# Antibody mutants against a bacterial UPF0033 domain-containing protein

The target is a bacterial UPF0033 domain-containing protein.

Target sequence: MTTEVKIDKVLDVKGLVCPRPMVMTMNTLKTMEKGQVLHIMANDSSTKHSIPALCERSGYKLVEMKDESGSISFVIQK

Starting Fv, with heavy (HC) and light (LC) chains each numbered sequentially: VH: EVQLVQSGPELKKPGASVKVSCKASGYTFTSYAMNWVRQAPGQGLEWMGWIIVYNGKTTYADDFKGRFVFSLDTSVSTAYLQISSLKAEDTAVYYCEREDPLSNWGQGTLVTVSS VL: DIQVTQSPSSLSASVGDRVTITCITSTDIFEELNWYQQKPGKVPKLLISGASTLQPGVPSRFSGSGSGTDFTLTISSLQPEDVATYYCLQLYDTPDTFGQGTKVEIK

Predicted complex (target, then binder):
């Protein structure tokens, strides 16, 4: 595991669909301090595009994205 | 093909309780949140809150914290709204709505509270 | 909580007129605003999602625009079947917030 980072906040958005997971990610990151790490758990396939795009657009570091048979996790550093 | 079928109208006295059902069909029930929306007679739409069907987690708008309870029975793909200690101002049509870009609404359930 | 101010509260226009309804939010909600139509005695129907995405089966005379705090629903040529109350909904942050509605009538 190359991404053993301290998780500062967890956001569980399983059972939600576009646009909720991306919007809730954006709102959660807005409340966090620079350098803090957010772990996101999702299961809407659109998140594989929308969350990386949010990170690129906002200058957040996408540390990790894993898709394990529809259980999708993200690790983001603000 | 997606359908949300709500229980029939209710006539209640102040202080009673009511439980509105919303039976879903035509989709994977656990993949979507269920919104509840109120519309008092002649008034606009009010978002009451939602229940995330996947895990049962609820969120209520401020005016609906307390007497309003969302619940589920996933074995029959049904969401419920329970209102306790009914007041005259609870008289309204109550809608369930599946949250997604395509949006699907139940037909509404009129709850009338009068003495 | 995000406030949504919808205007006008009602309007009356002739068939063929261009109709414009606005929603203004208390904070930046990006494009996370939906428009709904509710005809008398009917359930609401989603017209536009994400500020500007027209839903399947909705006539092309309906359009949505805006981002940030200022949003507009436009009916390019009002038809008799468009008599309804229109609502915007912000879904950027819970609790979600409806505008108070705009009742559209034909003169």
């Amino acid at each position: 595991m190359t991404t053993e980072v301290k998780i500062d906040k967890v956001l569980d958005v399983k059972g939600l669909v576009c646009p909720r997971p991306m919007v809730m990610t954006m709102n959660t990151l807005k409340t966090m301090e620079k350098g803090q790490v957010l772990h996101i758990m999702a299961n809407d396939s659109s998140t594989k595009h929308s969350i990386p795009a949010l990170c690129e657009r906002s200058g957040y570091k996408l540390v990790e994205m894993k898709d394990e048979s529809g259980s999708i996790s993200f690790v983001i550093q603000k | 093909e997606v359908q949300l079928v709500q229980s029939g109208p209710e006539l209640k006295k102040p202080g009673a309780s009511v439980k509105v059902s919303c039976k879903a069909s035509g989709y994977t029930f656990t993949s979507y949140a269920m919104n509840w929306v109120r519309q008092a007679p002649g008034q606009g739409l009010e978002w009451m809150g939602w229940i995330i069907v996947y895990n049962g987690k609820t969120t209520y708008a401020d005016d609906f914290k307390g007497r309003f309870v969302f619940s589920l029975d996933t074995s029959v793909s049904t969401a419920y709204l329970q209102i306790s200690s009914l007041k005259a101002e609870d008289t309204a049509v109550y809608y369930c709505e599946r949250e997604d870009p395509l949006s699907n609404w139940g037909q509404g359930t009129l709850v009338t509270v009068s003495s | 909580d995000i406030q949504v101010t919808q205007s006008p509260s009602s309007l009356s226009a002739s068939v063929g007129d261009r109709v414009t309804i606005t929603c203004i939010t208390s904070t930046d909600i990006f494009e996370e605003l939906n428009w709904y139509q509710q005809k008398p005695g009917k359930v609401p129907k989603l017209l536009i999602s994400g500020a500007s995405t027209l839903q399947p089966g909705v006539p092309s005379r309906f359009s949505g625009s805006g981002s940030g705090t200022d949003f507009t629903l436009t009916i390019s040529s009002l038809q008799p079947e468009d008599v309804a109350t229109y609502y915007c909904l912000q879904l950027y942050d819970t609790p979600d917030t409806f505008g108070q509605g705009t009742k559209v009538e034909i003169k």

All structures and binding effects described here are computed, not measured.

## 1. HC P101S + LC Y92F

Think of HC P101S + LC Y92F as a predicted upgrade to binding, and the pair is carried forward. In CDR-L3, LC Phe92 loses the tyrosine's hydrogen bonds to target Asn27 but still lies against the target's helical Val23, Met26 and Asn27, which suggests that packing matters more here. HC Ser101, like the proline, only grazes the target. Neither mutation can be credited alone.

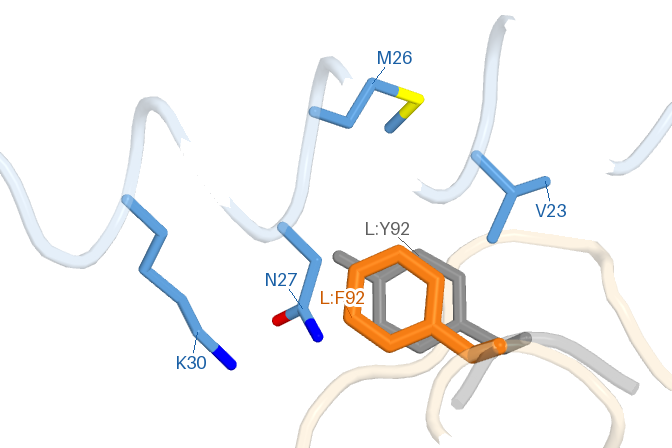
LC Y92F, with the old side chain gray, the new one orange, and target Val23, Met26, Asn27 and Lys30 blue. Throughout, dashed lines are the polar contacts of just the one model drawn; the discussion ignores those that don't recur across predictions.

## 2. HC Y54F + LC F30W + LC T94S + LC D96G

With these four mutations, predicted binding weakens relative to the best design so far. LC Gly96 cannot form the aspartate's salt bridge with target Arg20, the likeliest cost. HC Phe54 preserves the old contacts, LC Ser94 remains marginal, and LC Trp30 reaches beyond target Met26 to Leu54 and Arg57, without rescuing the mutant.

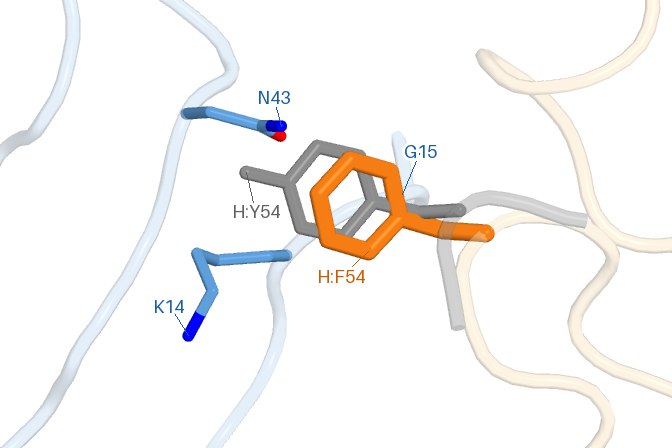
HC Y54F beside target Lys14, Gly15 and Asn43.

## 3. HC Y32T + LC D96M

For this binder, HC Y32T + LC D96M is predicted to hinder binding severely. Uncharged LC Met96 again forfeits the salt bridge to target Arg20. In CDR-H1, HC Thr32 still meets target Val17, but neighbouring HC Ala33 loses its backbone hydrogen bond to target Gly15. Both losses probably contribute.

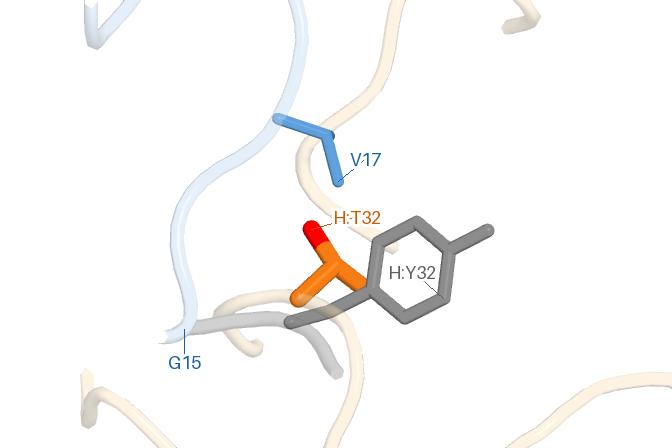
HC Y32T beside target Gly15 and Val17.

## 4. LC L91Y + LC F92E

LC L91Y + LC F92E can be regarded as roughly neutral for predicted binding, and is not retained. LC Glu92 trades the ring's packing for a salt bridge with target Lys30. LC Tyr91 keeps the backbone hydrogen bond to target Arg20 and adds packing on Pro19 and Val23, so gains and losses may cancel.

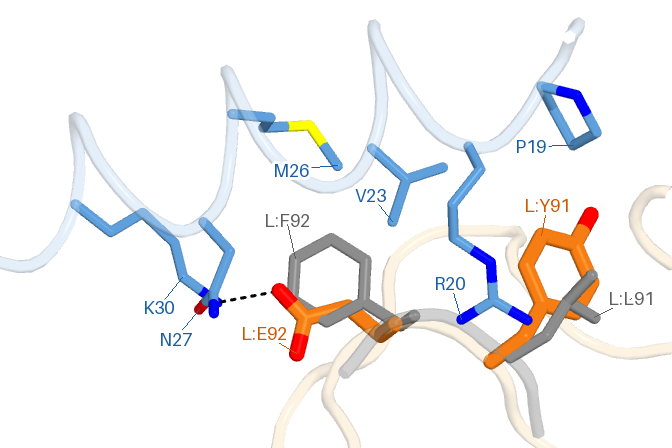
LC F92E + LC L91Y among target Pro19, Arg20, Val23, Met26, Asn27 and Lys30.

## 5. HC Y54L + LC L91I

The computed call on HC Y54L + LC L91I is improved binding, making this the best design so far. In CDR-H2, HC Leu54 covers target Lys14 and Gly15 as tyrosine did. Branched LC Ile91 adds packing against target Arg20, plausibly suiting its aliphatic stem. LC Asp28 and LC Phe92 also gain contact with target Lys30, while HC Glu99 stops packing on Arg20 and LC Phe92 leaves Val23.

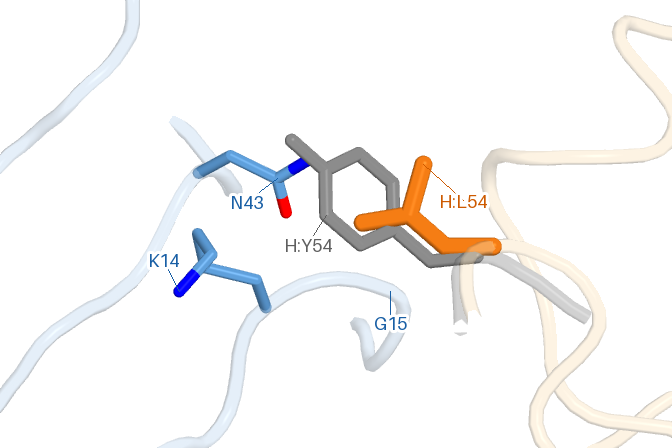
HC Y54L beside target Lys14, Gly15 and Asn43.

## 6. HC I52T + HC L54D + LC T27R + LC T94S

This combination is predicted to hinder binding greatly. No reliable complex emerges, so the new contacts are unknown. HC Ile52 and HC Leu54 had covered the target's Lys14–Leu16 loop, and making both polar probably costs more than changing the peripheral LC threonines.

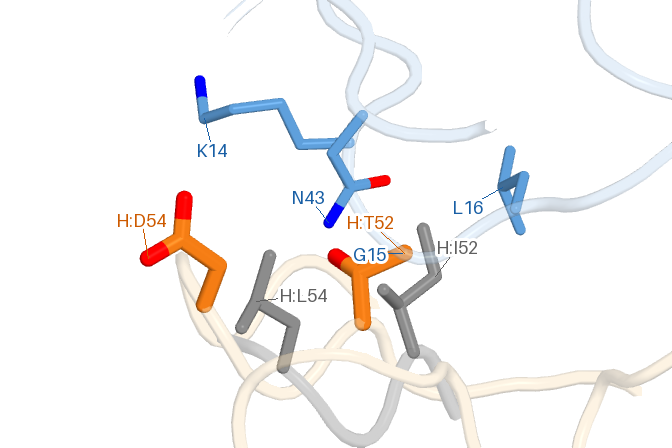
HC L54D + HC I52T with target Lys14, Gly15, Leu16 and Asn43.

## 7. HC T30L + HC S31N

Think of HC T30L + HC S31N as about neutral for predicted binding; it is not carried forward. Both CDR-H1 positions merely brush the target loop around Gly15, before and after, which may explain their tolerance.

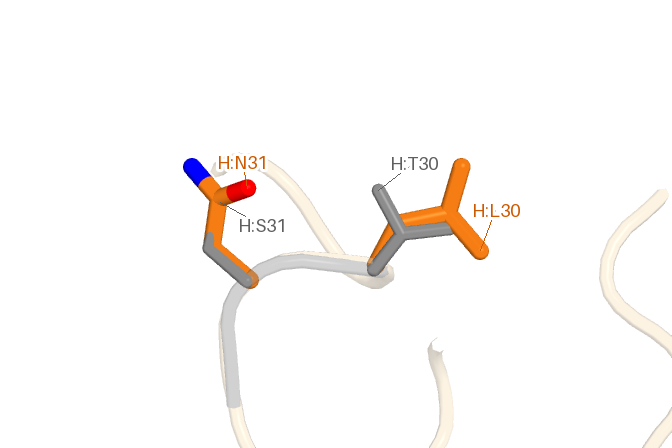
HC S31N + HC T30L, with no target residue near enough to be drawn.

## 8. HC W50R + LC F92S

Under HC W50R + LC F92S, predicted binding falls below that of the best design so far. HC Trp50 lay against target Leu16 and Arg20, whereas arginine brings a positive charge close to Arg20 and probably repels it. LC Ser92 makes a backbone hydrogen bond to target Asn27 but lacks the ring's packing. Added contacts from LC Phe30 and LC Ile91 do not compensate.

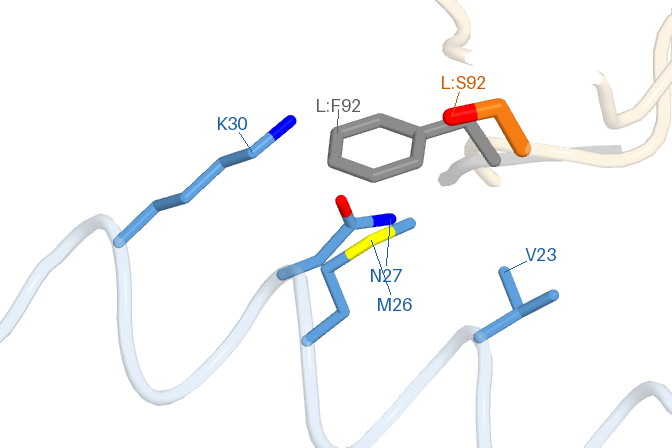
LC F92S beside target Val23, Met26, Asn27 and Lys30.

## 9. HC T30V + HC D100L + LC F30A + LC F92K

For this binder, the set is expected to harm binding severely, and the mutant cannot be placed on the target with confidence. The HC positions had little contact, but both LC phenylalanines rested on target Met26. Removing the rings, while introducing lysine near target Lys30, is a plausible cause.

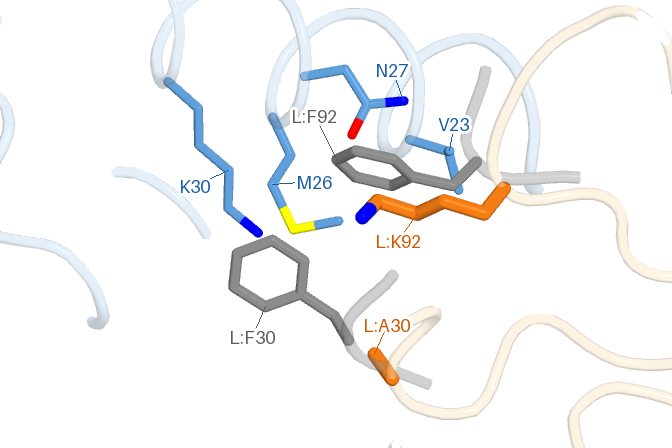
LC F92K + LC F30A with target Val23, Met26, Asn27 and Lys30.

## 10. HC S31M + HC S101F

HC S31M + HC S101F amounts to a predicted downgrade to binding. Both serines were barely in contact; now HC Met31 reaches target Asn43 and HC Phe101 meets target Cys18. These added contacts do not explain the decline.

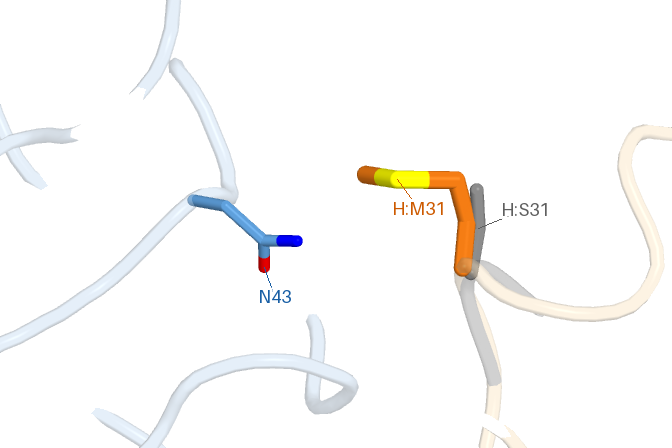
HC S31M beside target Asn43.

## 11. HC I52Y + LC E32Y

The call on HC I52Y + LC E32Y is much weaker predicted binding. HC Tyr52 keeps contact with target Leu16 and hydrogen-bonds to the Asp12 backbone, while LC Tyr32 adds Pro19 to its contact with Val23. However, HC positions 52 and 54 both leave target Gly15, and the LC contacts with Lys30 disappear. Despite gains elsewhere, the larger rings may unseat the binder.

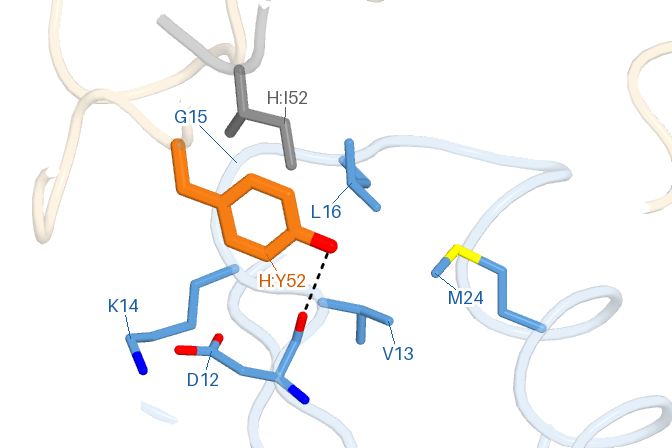
HC I52Y beside target Asp12 to Leu16 and Met24.

## 12. HC W50E + HC I52D

HC W50E + HC I52D is predicted to hinder binding greatly, and no dependable binding arrangement is found. Both original side chains sheltered target Leu16. Carboxylates are costly to bury against a leucine, which probably outweighs any attraction to nearby target Arg20.

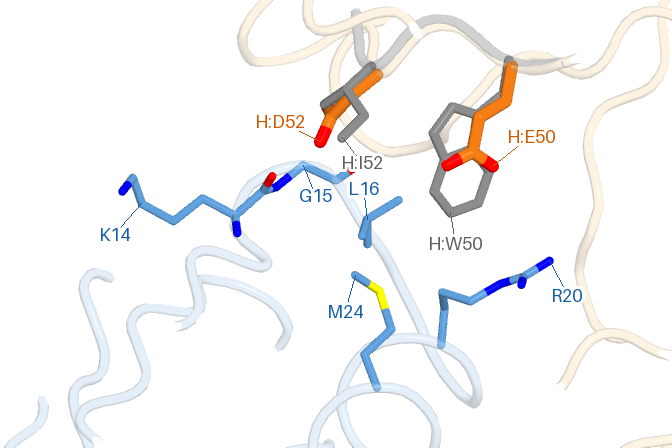
HC I52D + HC W50E, laid onto the earlier design's pose, with target Lys14, Gly15, Leu16, Arg20 and Met24.

## 13. HC N55S + HC E99D + HC S103G + LC F30L

Think of these four mutations as a predicted upgrade, giving a new best design so far. In CDR-H3, the shorter HC Asp99 keeps the salt bridge to target Arg20 and also packs against it. LC Leu30 preserves contact with target Met26, while HC positions 55 and 103 make no lasting contact before or after.

LC Glu32 and LC Ile91 gain target Pro19, and LC Phe92 regains Val23, although the contacts with Lys30 and that of LC Asp93 with Asn27 lapse. A closer fit around target Pro19 and Arg20 may be responsible, but no mutation is isolated.

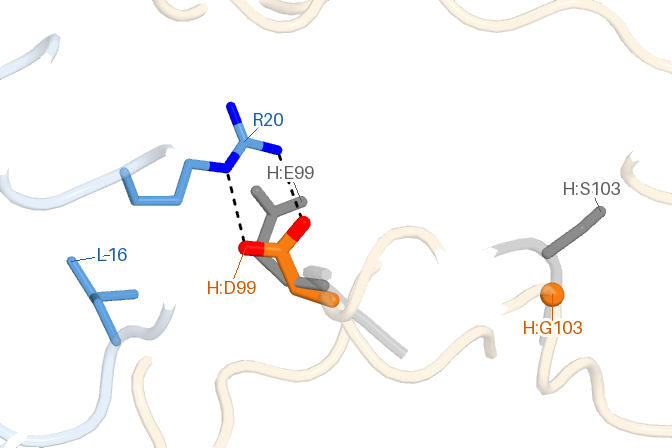
HC E99D + HC S103G with target Leu16 and Arg20.

## 14. HC Y32L + HC D99N

With HC Y32L + HC D99N, computed binding weakens relative to the best design so far. HC Asn99 resembles aspartate in shape but offers target Arg20 only a hydrogen bond, suggesting that the charge matters. HC Leu32 still meets target Val17, while LC Glu32 loses target Val23.

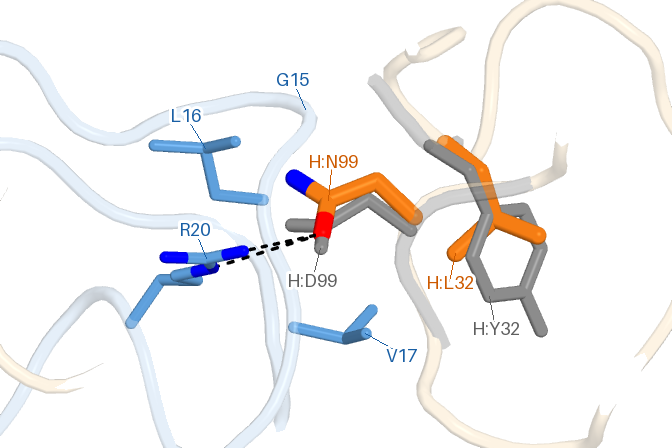
HC D99N + HC Y32L with target Gly15, Leu16, Val17 and Arg20.

## 15. HC I52S + LC I91V

For this binder, HC I52S + LC I91V is predicted to impair binding severely. HC Ser52 no longer holds target Gly15 and Leu16. LC Val91 retains the backbone hydrogen bond to target Arg20 but stops packing on it and on Pro19. Both side chains appear too short for their sites.

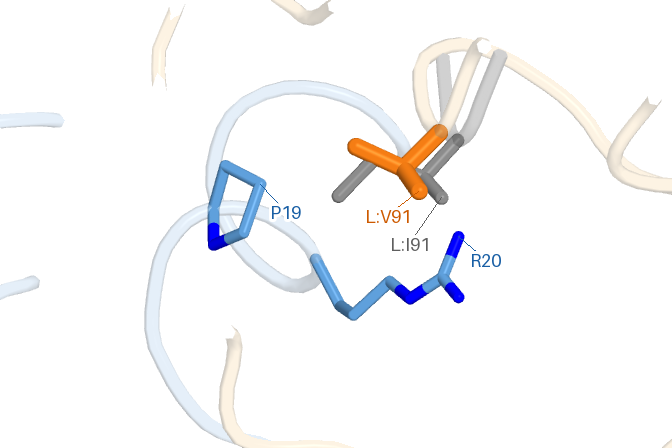
LC I91V beside target Pro19 and Arg20.

## 16. HC D99Y + LC D93L

HC D99Y + LC D93L represents a large predicted downgrade to binding. HC Tyr99 rests on target Pro19 and gives up both packing and the salt bridge with Arg20. LC Leu93 gains contact with target Asn27, which seems a poor exchange for the lost charge pair.

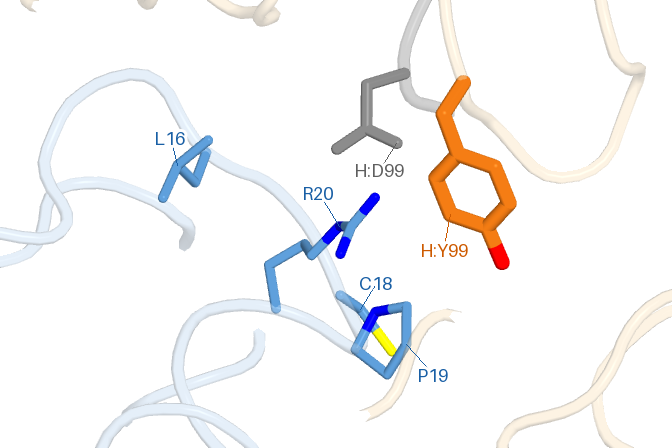
HC D99Y beside target Leu16, Cys18, Pro19 and Arg20.

## 17. HC Y32N + HC D100V + LC E32D + LC F92L

The computed call here is far weaker binding than the best design so far. HC Asn32 only grazes target Val17, LC Asp32 falls short of target Pro19 and Val23, and LC Leu92 retains only Val23. HC Val100 stays marginal. Although unchanged, HC Asp99 loses its salt bridge to target Arg20, suggesting that this pairing depends on its surroundings.

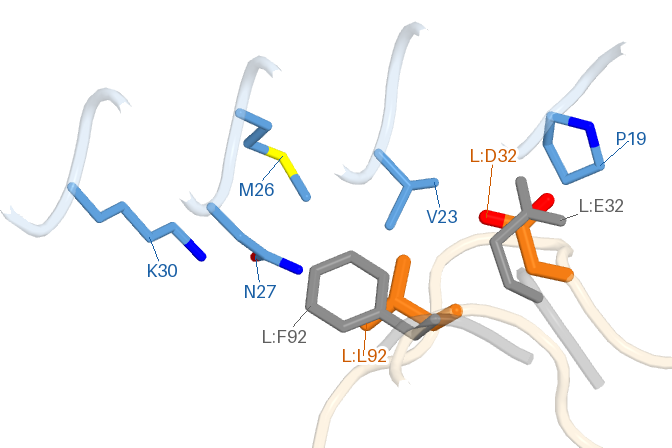
LC F92L + LC E32D with target Pro19, Val23, Met26, Asn27 and Lys30.

## 18. HC I52V + HC L54P + LC L30Y + LC F92I

These mutations together are predicted to hinder binding. HC Val52 barely reaches the target loop, HC Pro54 loses target Lys14, and LC Ile92 keeps a backbone hydrogen bond to target Asn27 but no longer packs on it. HC Asp99 also loses packing on target Arg20. The thinner coverage probably outweighs a new hydrogen bond from LC Tyr30 to target Lys30.

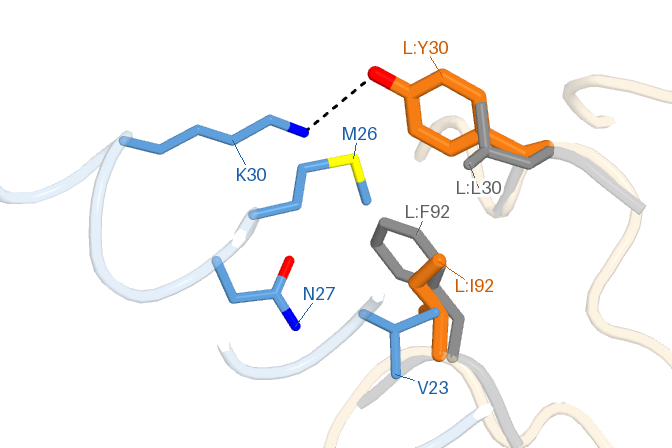
LC F92I + LC L30Y with target Val23, Met26, Asn27 and Lys30.

## What the target wants from a binder

The best design overall is mutant 13, which carries HC Y54L + N55S + E99D + P101S + S103G and LC F30L + L91I + Y92F. It is predicted to bind far better than the starting Fv, with a confidently modelled interface.

Final sequence: VH: EVQLVQSGPELKKPGASVKVSCKASGYTFTSYAMNWVRQAPGQGLEWMGWIIVLSGKTTYADDFKGRFVFSLDTSVSTAYLQISSLKAEDTAVYYCERDDSLGNWGQGTLVTVSS VL: DIQVTQSPSSLSASVGDRVTITCITSTDILEELNWYQQKPGKVPKLLISGASTLQPGVPSRFSGSGSGTDFTLTISSLQPEDVATYYCLQIFDTPDTFGQGTKVEIK

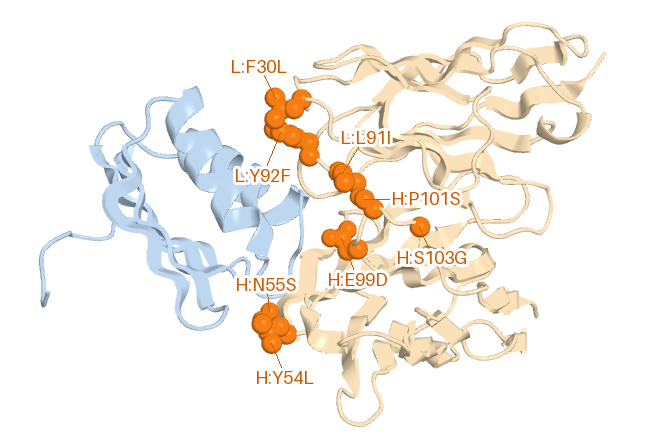
The final complex, with the target pale blue, the binder pale orange and side chains that differ from the start as orange spheres.

Because mutations were always combined, preferences at single positions are inferences. The predictions favor surrounding target Arg20 with acidic side chains at HC 99 and LC 96, tryptophan at HC 50, and isoleucine at LC 91, whose backbone also hydrogen-bonds to it.

On the target's Lys14–Val17 loop, they favor close nonpolar cover from HC Ile52, HC Leu54 and HC Tyr32, with the backbone of HC Ala33 bonded to Gly15. Along the target helix, they favor LC Phe92 across Val23, Met26 and Asn27, a hydrophobic residue such as LC Leu30 on Met26, and the reach of LC Glu32 toward Pro19 and Val23.

The predictions disfavor removing either acid, placing positive charge beside target Arg20, and making HC 52 smaller, bulkier or polar. Extra contacts at the rim do not appear to repay losses at these central positions.